Minibinder variants against a Bradyrhizobium DUF3291 protein

A helical tryptophan, the first of an adjacent pair, lay at the centre of the binding site on the target, a DUF3291 domain-containing protein from Bradyrhizobium. All structures and binding outcomes here were computed predictions, and none was measured in an experiment.

Target sequence: MVYVSMTGFRPKGVMQLPMFWWRTRSSFVQARRAPGNLLTAVRVIGGVYYTLTAWADPASMRRFVLAGAHLQATKSSSKLGTGWVFGYACDEIPDWDSVYELWKLHRREV

Starting binder sequence: GESAEEIFRAIDELDDRYSTALMARKFFELFSRAVEAARGDREAARRRVRGLMALFDAIRDEARRSGDEGAPAALRGVDVFFRILQYFLDRLN

Here is the predicted structure of the unmutated complex.
């Protein structure tokens, strides 16, 4: 089983981009180094900044979500803009487009 | 001062593993539009630029303290953001 998480974030405006960049970059570094990470990718689509992560087990994903730079980004996200989250489990590391289609249907605002 | 062409070359040289070049280019584009929209209130625009410079000073300090393997790449990114901000500050003076 592969555990997949996609987040999307729309910054309030250009003045929020520096802190958003720093928090997102720090979270990206944390994810790529975390035990159990299988994929970490970032894209920008229509003004929304997406992060896709995939994990070998749910405990690895939970440790990433609840600690370090990712936790700091989560705590500050409401001051910087609007965010959405989506996660699910599947049999193999998915491609971006497959996850993005599911995210559009099932995302939850945070 | 530095030209936009020189800044875009510096952006293109950034390590994009951490989305730094992507964010720097988007920042330049969006902030350019914001500066043009603020032509009637140049002092407010200058205050915004100086506020962002102070924010990047804080980010620089945090990056230096972090000691992680990615800190040098982050500091190069901070340098490019300062060059972007100085470019716009020069145009507002």
């Amino acid at each position: 089983m592969v555990y997949v998480s996609m987040t999307g974030f729309r910054p309030k405006g250009v003045m929020q981009l520096p802190m958003f960049w720093w928090r997102t970059r720090s979270s990206f570094v944390q994810a790529r180094r975390a035990p159990g990470n299988l994929l970490t990718a970032v894209r920008v689509i229509g003004g929304v900044y997406y992060t896709l992560t995939a994990w070998a087990d749910p405990a690895s994903m939970r440790r990433f979500v609840l600690a370090g730079a990712h936790l700091q980004a989560t705590k500050s996200s409401s001051k910087l803009g609007t965010g959405w989250v989506f996660g699910y489990a599947c049999d193999e590391i998915p491609d971006w487009d497959s996850v993005y289609e599911l995210w559009k249907l099932h995302r939850r605002e945070v | 001062g530095e030209s936009a062409e020189e800044i875009f070359r510096a952006i293109d040289e950034l390590d994009d593993r951490y989305s730094t070049a992507l964010m720097a280019r988007k920042f330049f584009e969006l902030f350019s539009r914001a500066v043009e929209a603020a032509r009637g209130d140049r002092e407010a625009a200058r205050r915004r630029v100086r506020g962002l410079m102070a924010l990047f000073d804080a980010i620089r300090d945090e990056a230096r303290r972090s000691g992680d393997e990615g800190a040098p790449a982050a500091l190069r990114g901070v340098d490019v953001f300062f060059r972007i901000l100085q470019y716009f500050l020069d145009r507002l003076n």

That tryptophan, W21, was surrounded by binder residues T20 and M23 from helix 2, F56 from helix 3, and V78 and F81 from helix 4. Around it the target offered a largely hydrophobic stretch from V14 to W22, several arginines, and the strand residues V42, V44 and Y49. Each round made substitutions in the baseline, meaning the best binder so far, and was compared with it.

Round 1 made A74G in helix 4, which was predicted to be neutral and was not kept. Alanine had rested against target R25, whereas glycine only grazed target W21 and W22. The lost methyl group apparently contributed little.

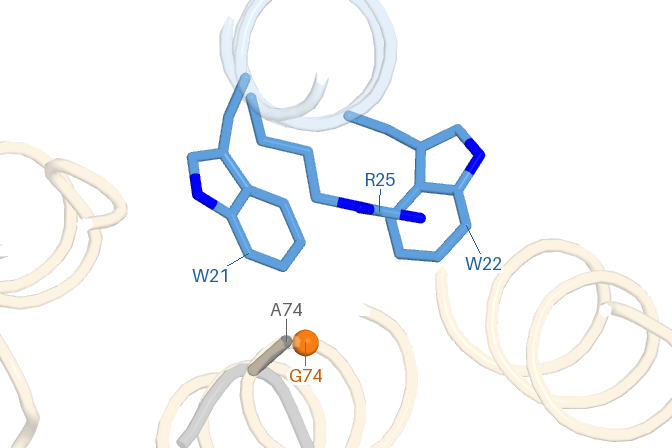
Binder substitution A74G beside target W21, W22 and R25, with the old side chain in gray, the new residue in orange and the target residues in blue. Here and below, any dashes link polar atoms that lie close in one sampled model; the discussion ignores those that don't recur across predictions.

In round 2, L55S in helix 3 was predicted to improve binding, and it entered the baseline. Serine touched target P18 just as leucine had, and binder I59 gained a contact with target M19. A smaller side chain may have let helix 3 settle more closely against the target.

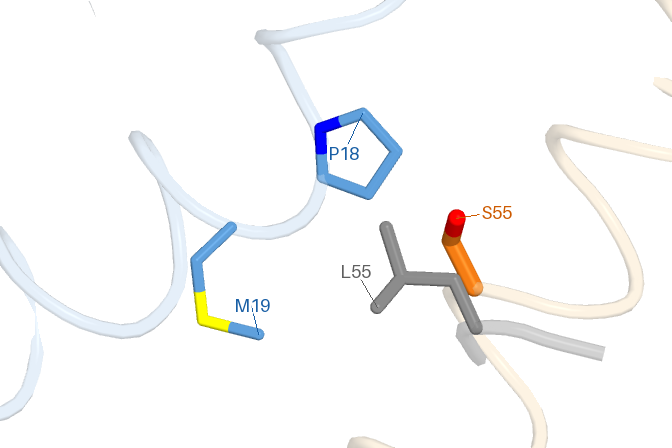
Binder substitution L55S with target P18 and M19.

Round 3 combined R48D and I59M in helix 3, and the variant was predicted to bind far worse. R48 had lain against target M15, and I59 against target P18, M19 and W22, but the variant could not be placed reliably. Either the charge reversal or the exchange of a branched side chain for a flexible one could have been responsible. Neither was retained.

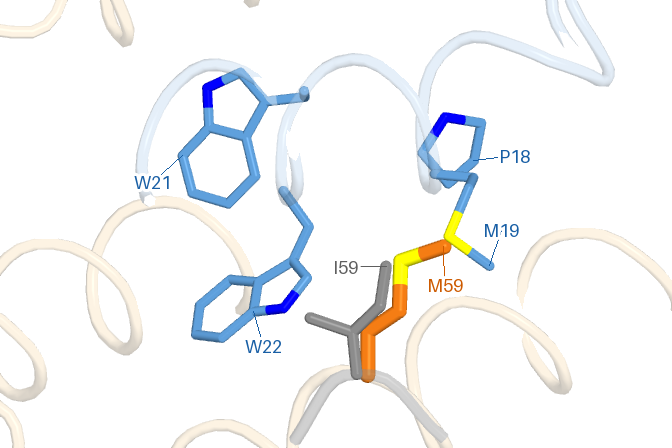
Close-up of I59M with target P18, M19, W21 and W22.

Round 4 tried S55Y, which was predicted to impair binding, so serine stayed. Tyrosine lay against target M19 instead of P18, while binder L52 lost target P18 and binder I59 lost both P18 and M19. New contacts elsewhere, including a salt bridge from binder E69 to target R32, did not compensate. Together with round 2, this suggested that bulk at position 55 disturbed the packing of its neighbours.

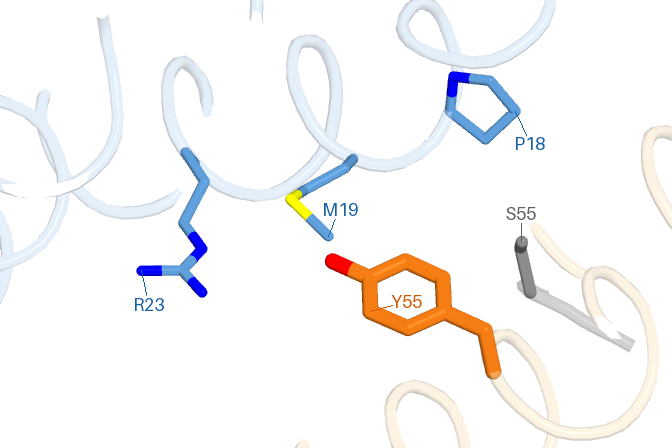
S55Y on the binder, shown with target P18, M19 and R23.

With T20A in helix 2, the round 5 variant was expected to be a weaker binder and was set aside. In the baseline, threonine both touched target W21 and formed a hydrogen bond to it. Alanine kept only the touch, and binder F56 also lost W21, while binder S55 and I59 lost target P18. The threonine hydroxyl probably helped to position the binder around the indole ring.

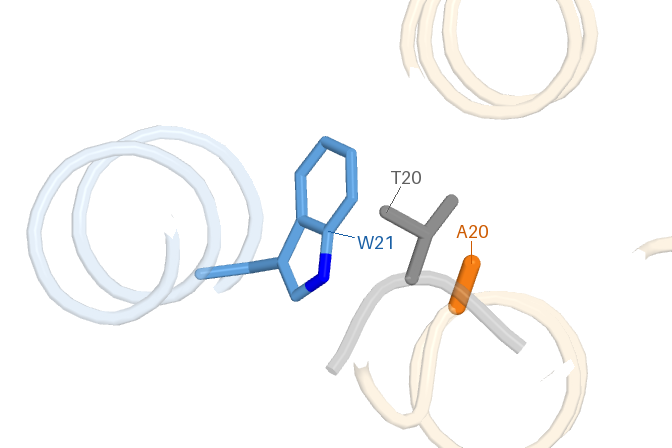
Binder substitution T20A next to target W21.

Round 6 paired A63Y in helix 3 with F81A in helix 4, a combination predicted to be highly deleterious and not adopted. A63 had contacted target W22 and F81 target W21, and the variant had no dependable binding geometry. Removing the phenyl ring could have left a cavity, or tyrosine could have crowded W22, but the effects were not separated.

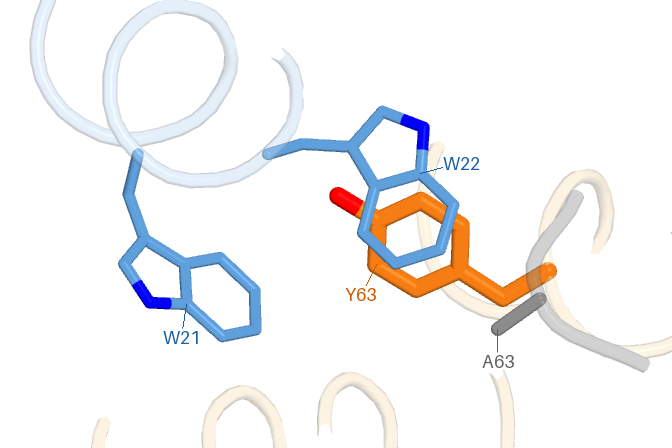
A63Y near target W21 and W22, with the variant laid onto the baseline's pose.

F31L in helix 2, the substitution of round 7, was predicted to leave binding about the same, and the baseline stood. Leucine met target V14 as phenylalanine had, so an aromatic ring seemed unnecessary there.

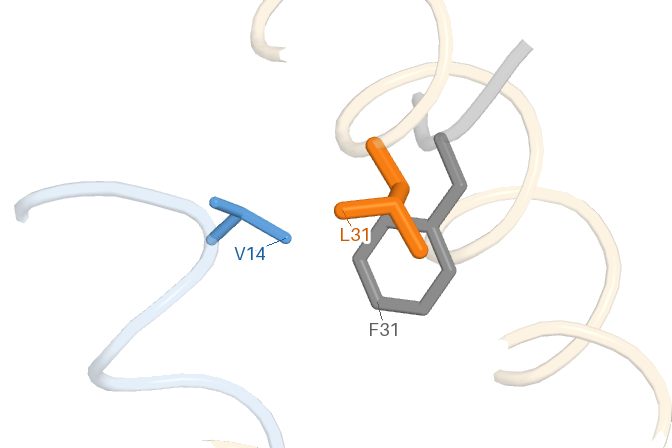
Close-up of F31L with target V14.

Round 8 introduced L52M in helix 3 and V78R in helix 4, which together were predicted to impair binding severely and were dropped. L52 had covered target V14, M15 and P18, and V78 had sat against target W21. No trustworthy arrangement emerged for the variant. A long, charged arginine in the hydrophobic surroundings of W21 was a plausible cause, although methionine may also have contributed.

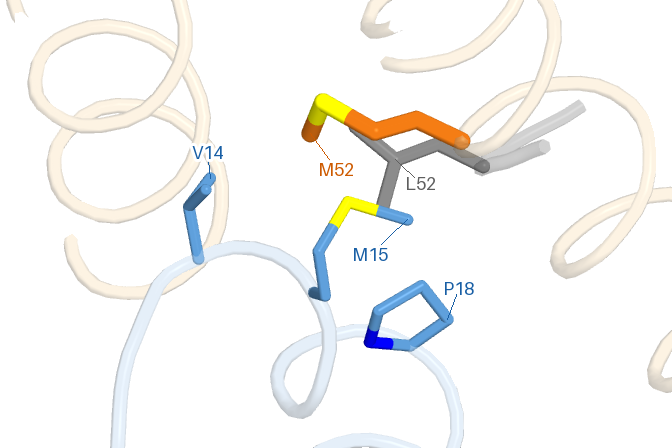
L52M beside target V14, M15 and P18, with the variant superimposed on the baseline's pose.

In round 9, L52I was predicted to be neutral, and leucine was retained. Isoleucine reached the same target residues, V14, M15 and P18, suggesting that this patch tolerated a differently branched hydrophobic side chain of equal size.

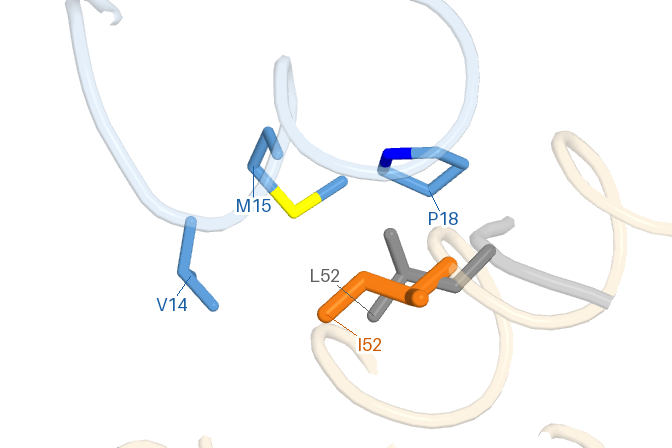
Binder substitution L52I with target V14, M15 and P18.

Round 10 made V78D alone and gave what was expected to be a much weaker binder, so valine remained. Valine had lain against target W21, whereas the aspartate variant could not be positioned with any certainty. Burying a carboxylate without a partner is costly, and intolerance of charge here would also fit round 8.

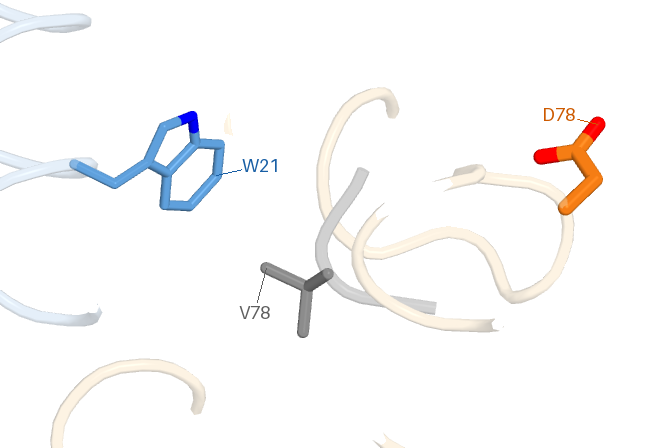
V78D near target W21, with the variant overlaid on the baseline's pose.

Round 11 joined F31V in helix 2 with A63I in helix 3. The pair was predicted to bind far better, and both entered the baseline. Valine only brushed target V14, which phenylalanine had contacted fully, while isoleucine took over alanine's contact with target W22. Binder L22 reached target R43 and binder E62 formed a salt bridge to target R23, although binder D68 lost one to target R25. More hydrophobic surface against W22 was a reasonable explanation, but neither substitution was tested alone.

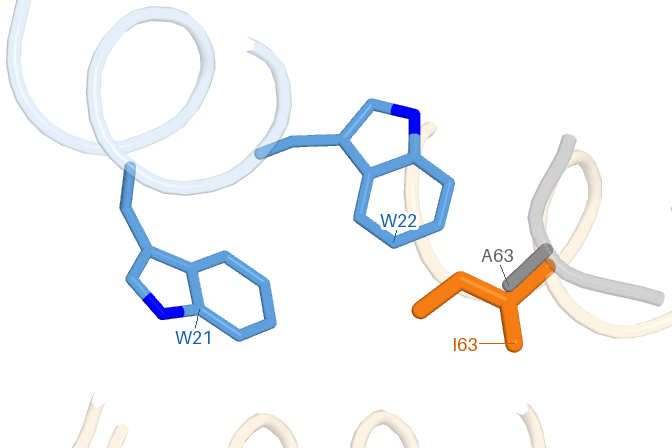
A63I on the binder, shown with target W21 and W22.

R48V, in round 12, was predicted to be neutral and was not carried forward. Valine nearly gave up the contact that arginine had made with target M15, and binder L22 lost target R43. Neither contact appeared important, though this did not show whether aspartate had been tolerated in round 3.

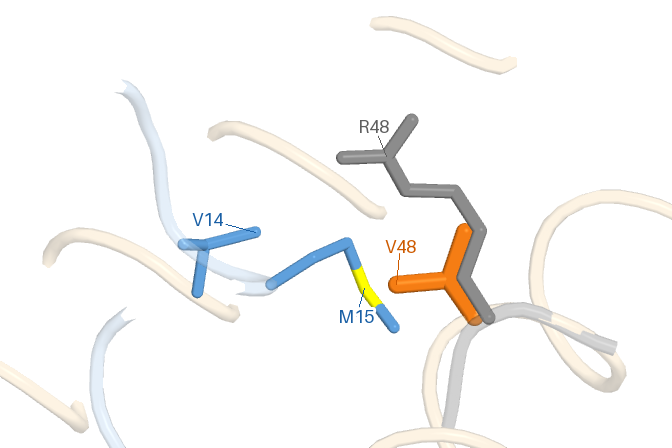
Close-up of R48V with target V14 and M15.

In round 13, F27S in helix 2 was predicted to be strongly deleterious, and the baseline was unchanged. Phenylalanine had pressed against target L17, which serine scarcely reached. Binder T20 also lost both its hydrogen bond and its packing with target W21. The large ring may therefore have supported the seating of helix 2 as a whole.

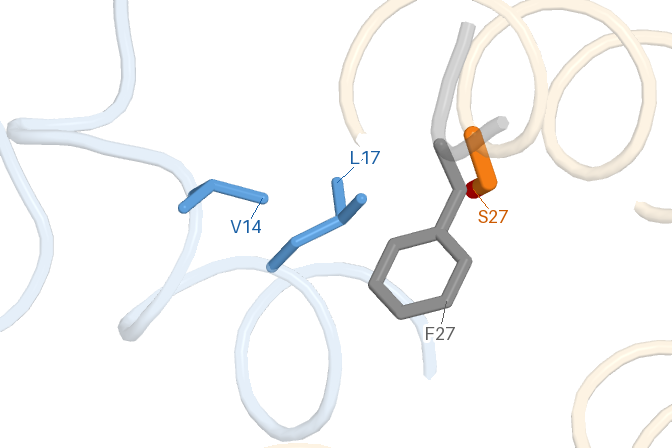
Binder substitution F27S with target V14 and L17.

Round 14 tested L52G, which was predicted to bind much worse and was discarded. Of leucine's contacts with target V14, M15 and P18, only a faint touch on M15 remained, and the binder shifted. Binder T20 lost its hydrogen bond to target W21, and binder L22 left target R43 and V44, despite new contacts such as binder F27 with target P18. Glycine probably left a hydrophobic gap and may have loosened the helix.

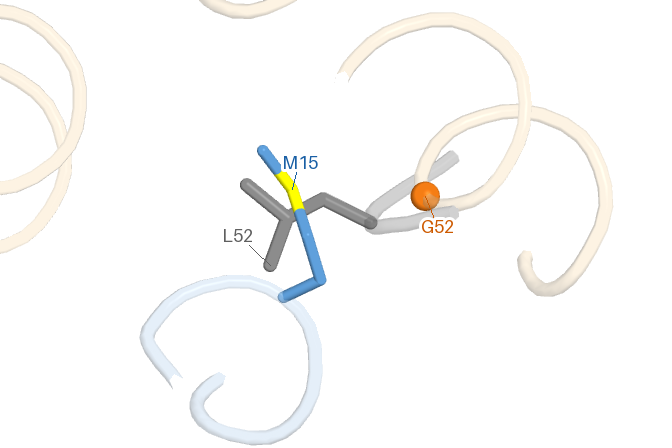
L52G near target M15, with the baseline binder laid onto the variant's pose.

Round 15 placed S19P in the loop before helix 2. It was predicted to be beneficial and joined the baseline. Serine had only skimmed target F28 and V42, whereas proline sat against V42. Its nonpolar ring probably suited the valine and may also have stiffened the loop. Binder L22 lost target R43, again with no evident penalty.

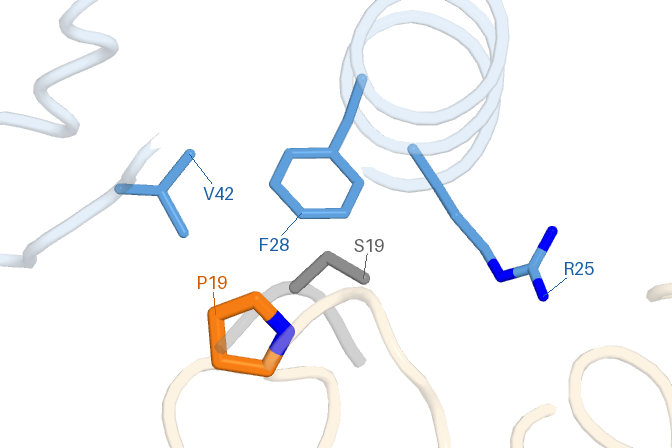
S19P on the binder, shown with target R25, F28 and V42.

Round 16 combined L52M with F81L, and the variant, expected to be a far weaker binder, was not kept. Methionine held target V14 and M15 but lost P18, while leucine at position 81 retained target W21 and added P18. Elsewhere, binder Y18 lost its contact with target W21, binder T20 its hydrogen bond to W21, and binder L30 its contact with target L17. Hydrophobicity alone thus seemed insufficient without a matching shape, although neither substitution could be singled out.

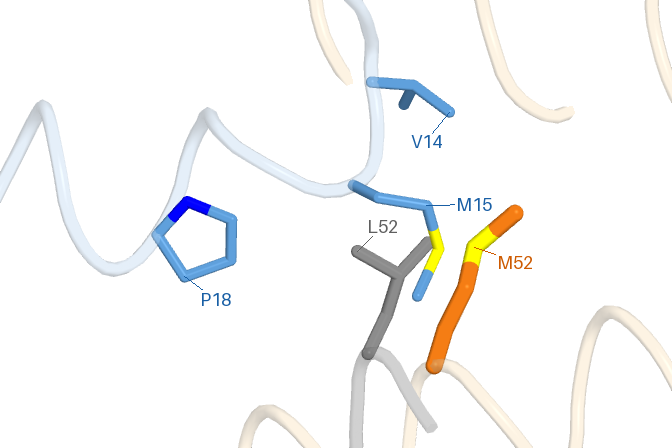
Close-up of L52M with target V14, M15 and P18.

The best design was the round 15 variant, which carried S19P, F31V, L55S and A63I. It was predicted to bind far better than the starting design, with a confidently modelled interface.

Final binder sequence: GESAEEIFRAIDELDDRYPTALMARKFFELVSRAVEAARGDREAARRRVRGLMASFDAIRDEIRRSGDEGAPAALRGVDVFFRILQYFLDRLN

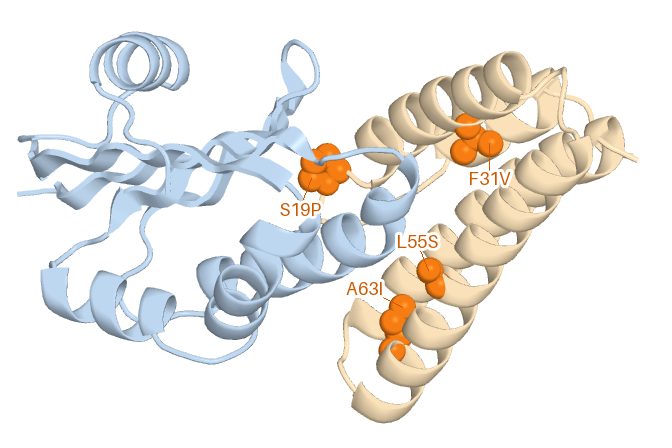
The whole final complex, with the target in pale blue, the binder in pale orange and the side chains that differ from the start as orange spheres.

Overall, the predictions favored a closely fitted, uncharged enclosure for target W21, built from binder Y18, T20, M23, F56, V78 and F81, with T20 supplying a hydrogen bond. Along target V14 to P18 they favored substantial hydrophobic side chains on the binder, namely phenylalanine at 27 and leucine or isoleucine at 52, beside a small serine at 55. Proline at binder position 19 suited target V42. Binder I59, E62 and I63 covered target W22, although the benefit of I63 was seen only together with V31. Binder positions 31, 48 and 74 each tolerated a smaller side chain. The changes to avoid were charge at 78, bulk at 55, loss of the hydroxyl at 20, and very small residues at 27 or 52. Replacing I59 or F81 also looked risky, but that evidence came only from paired substitutions.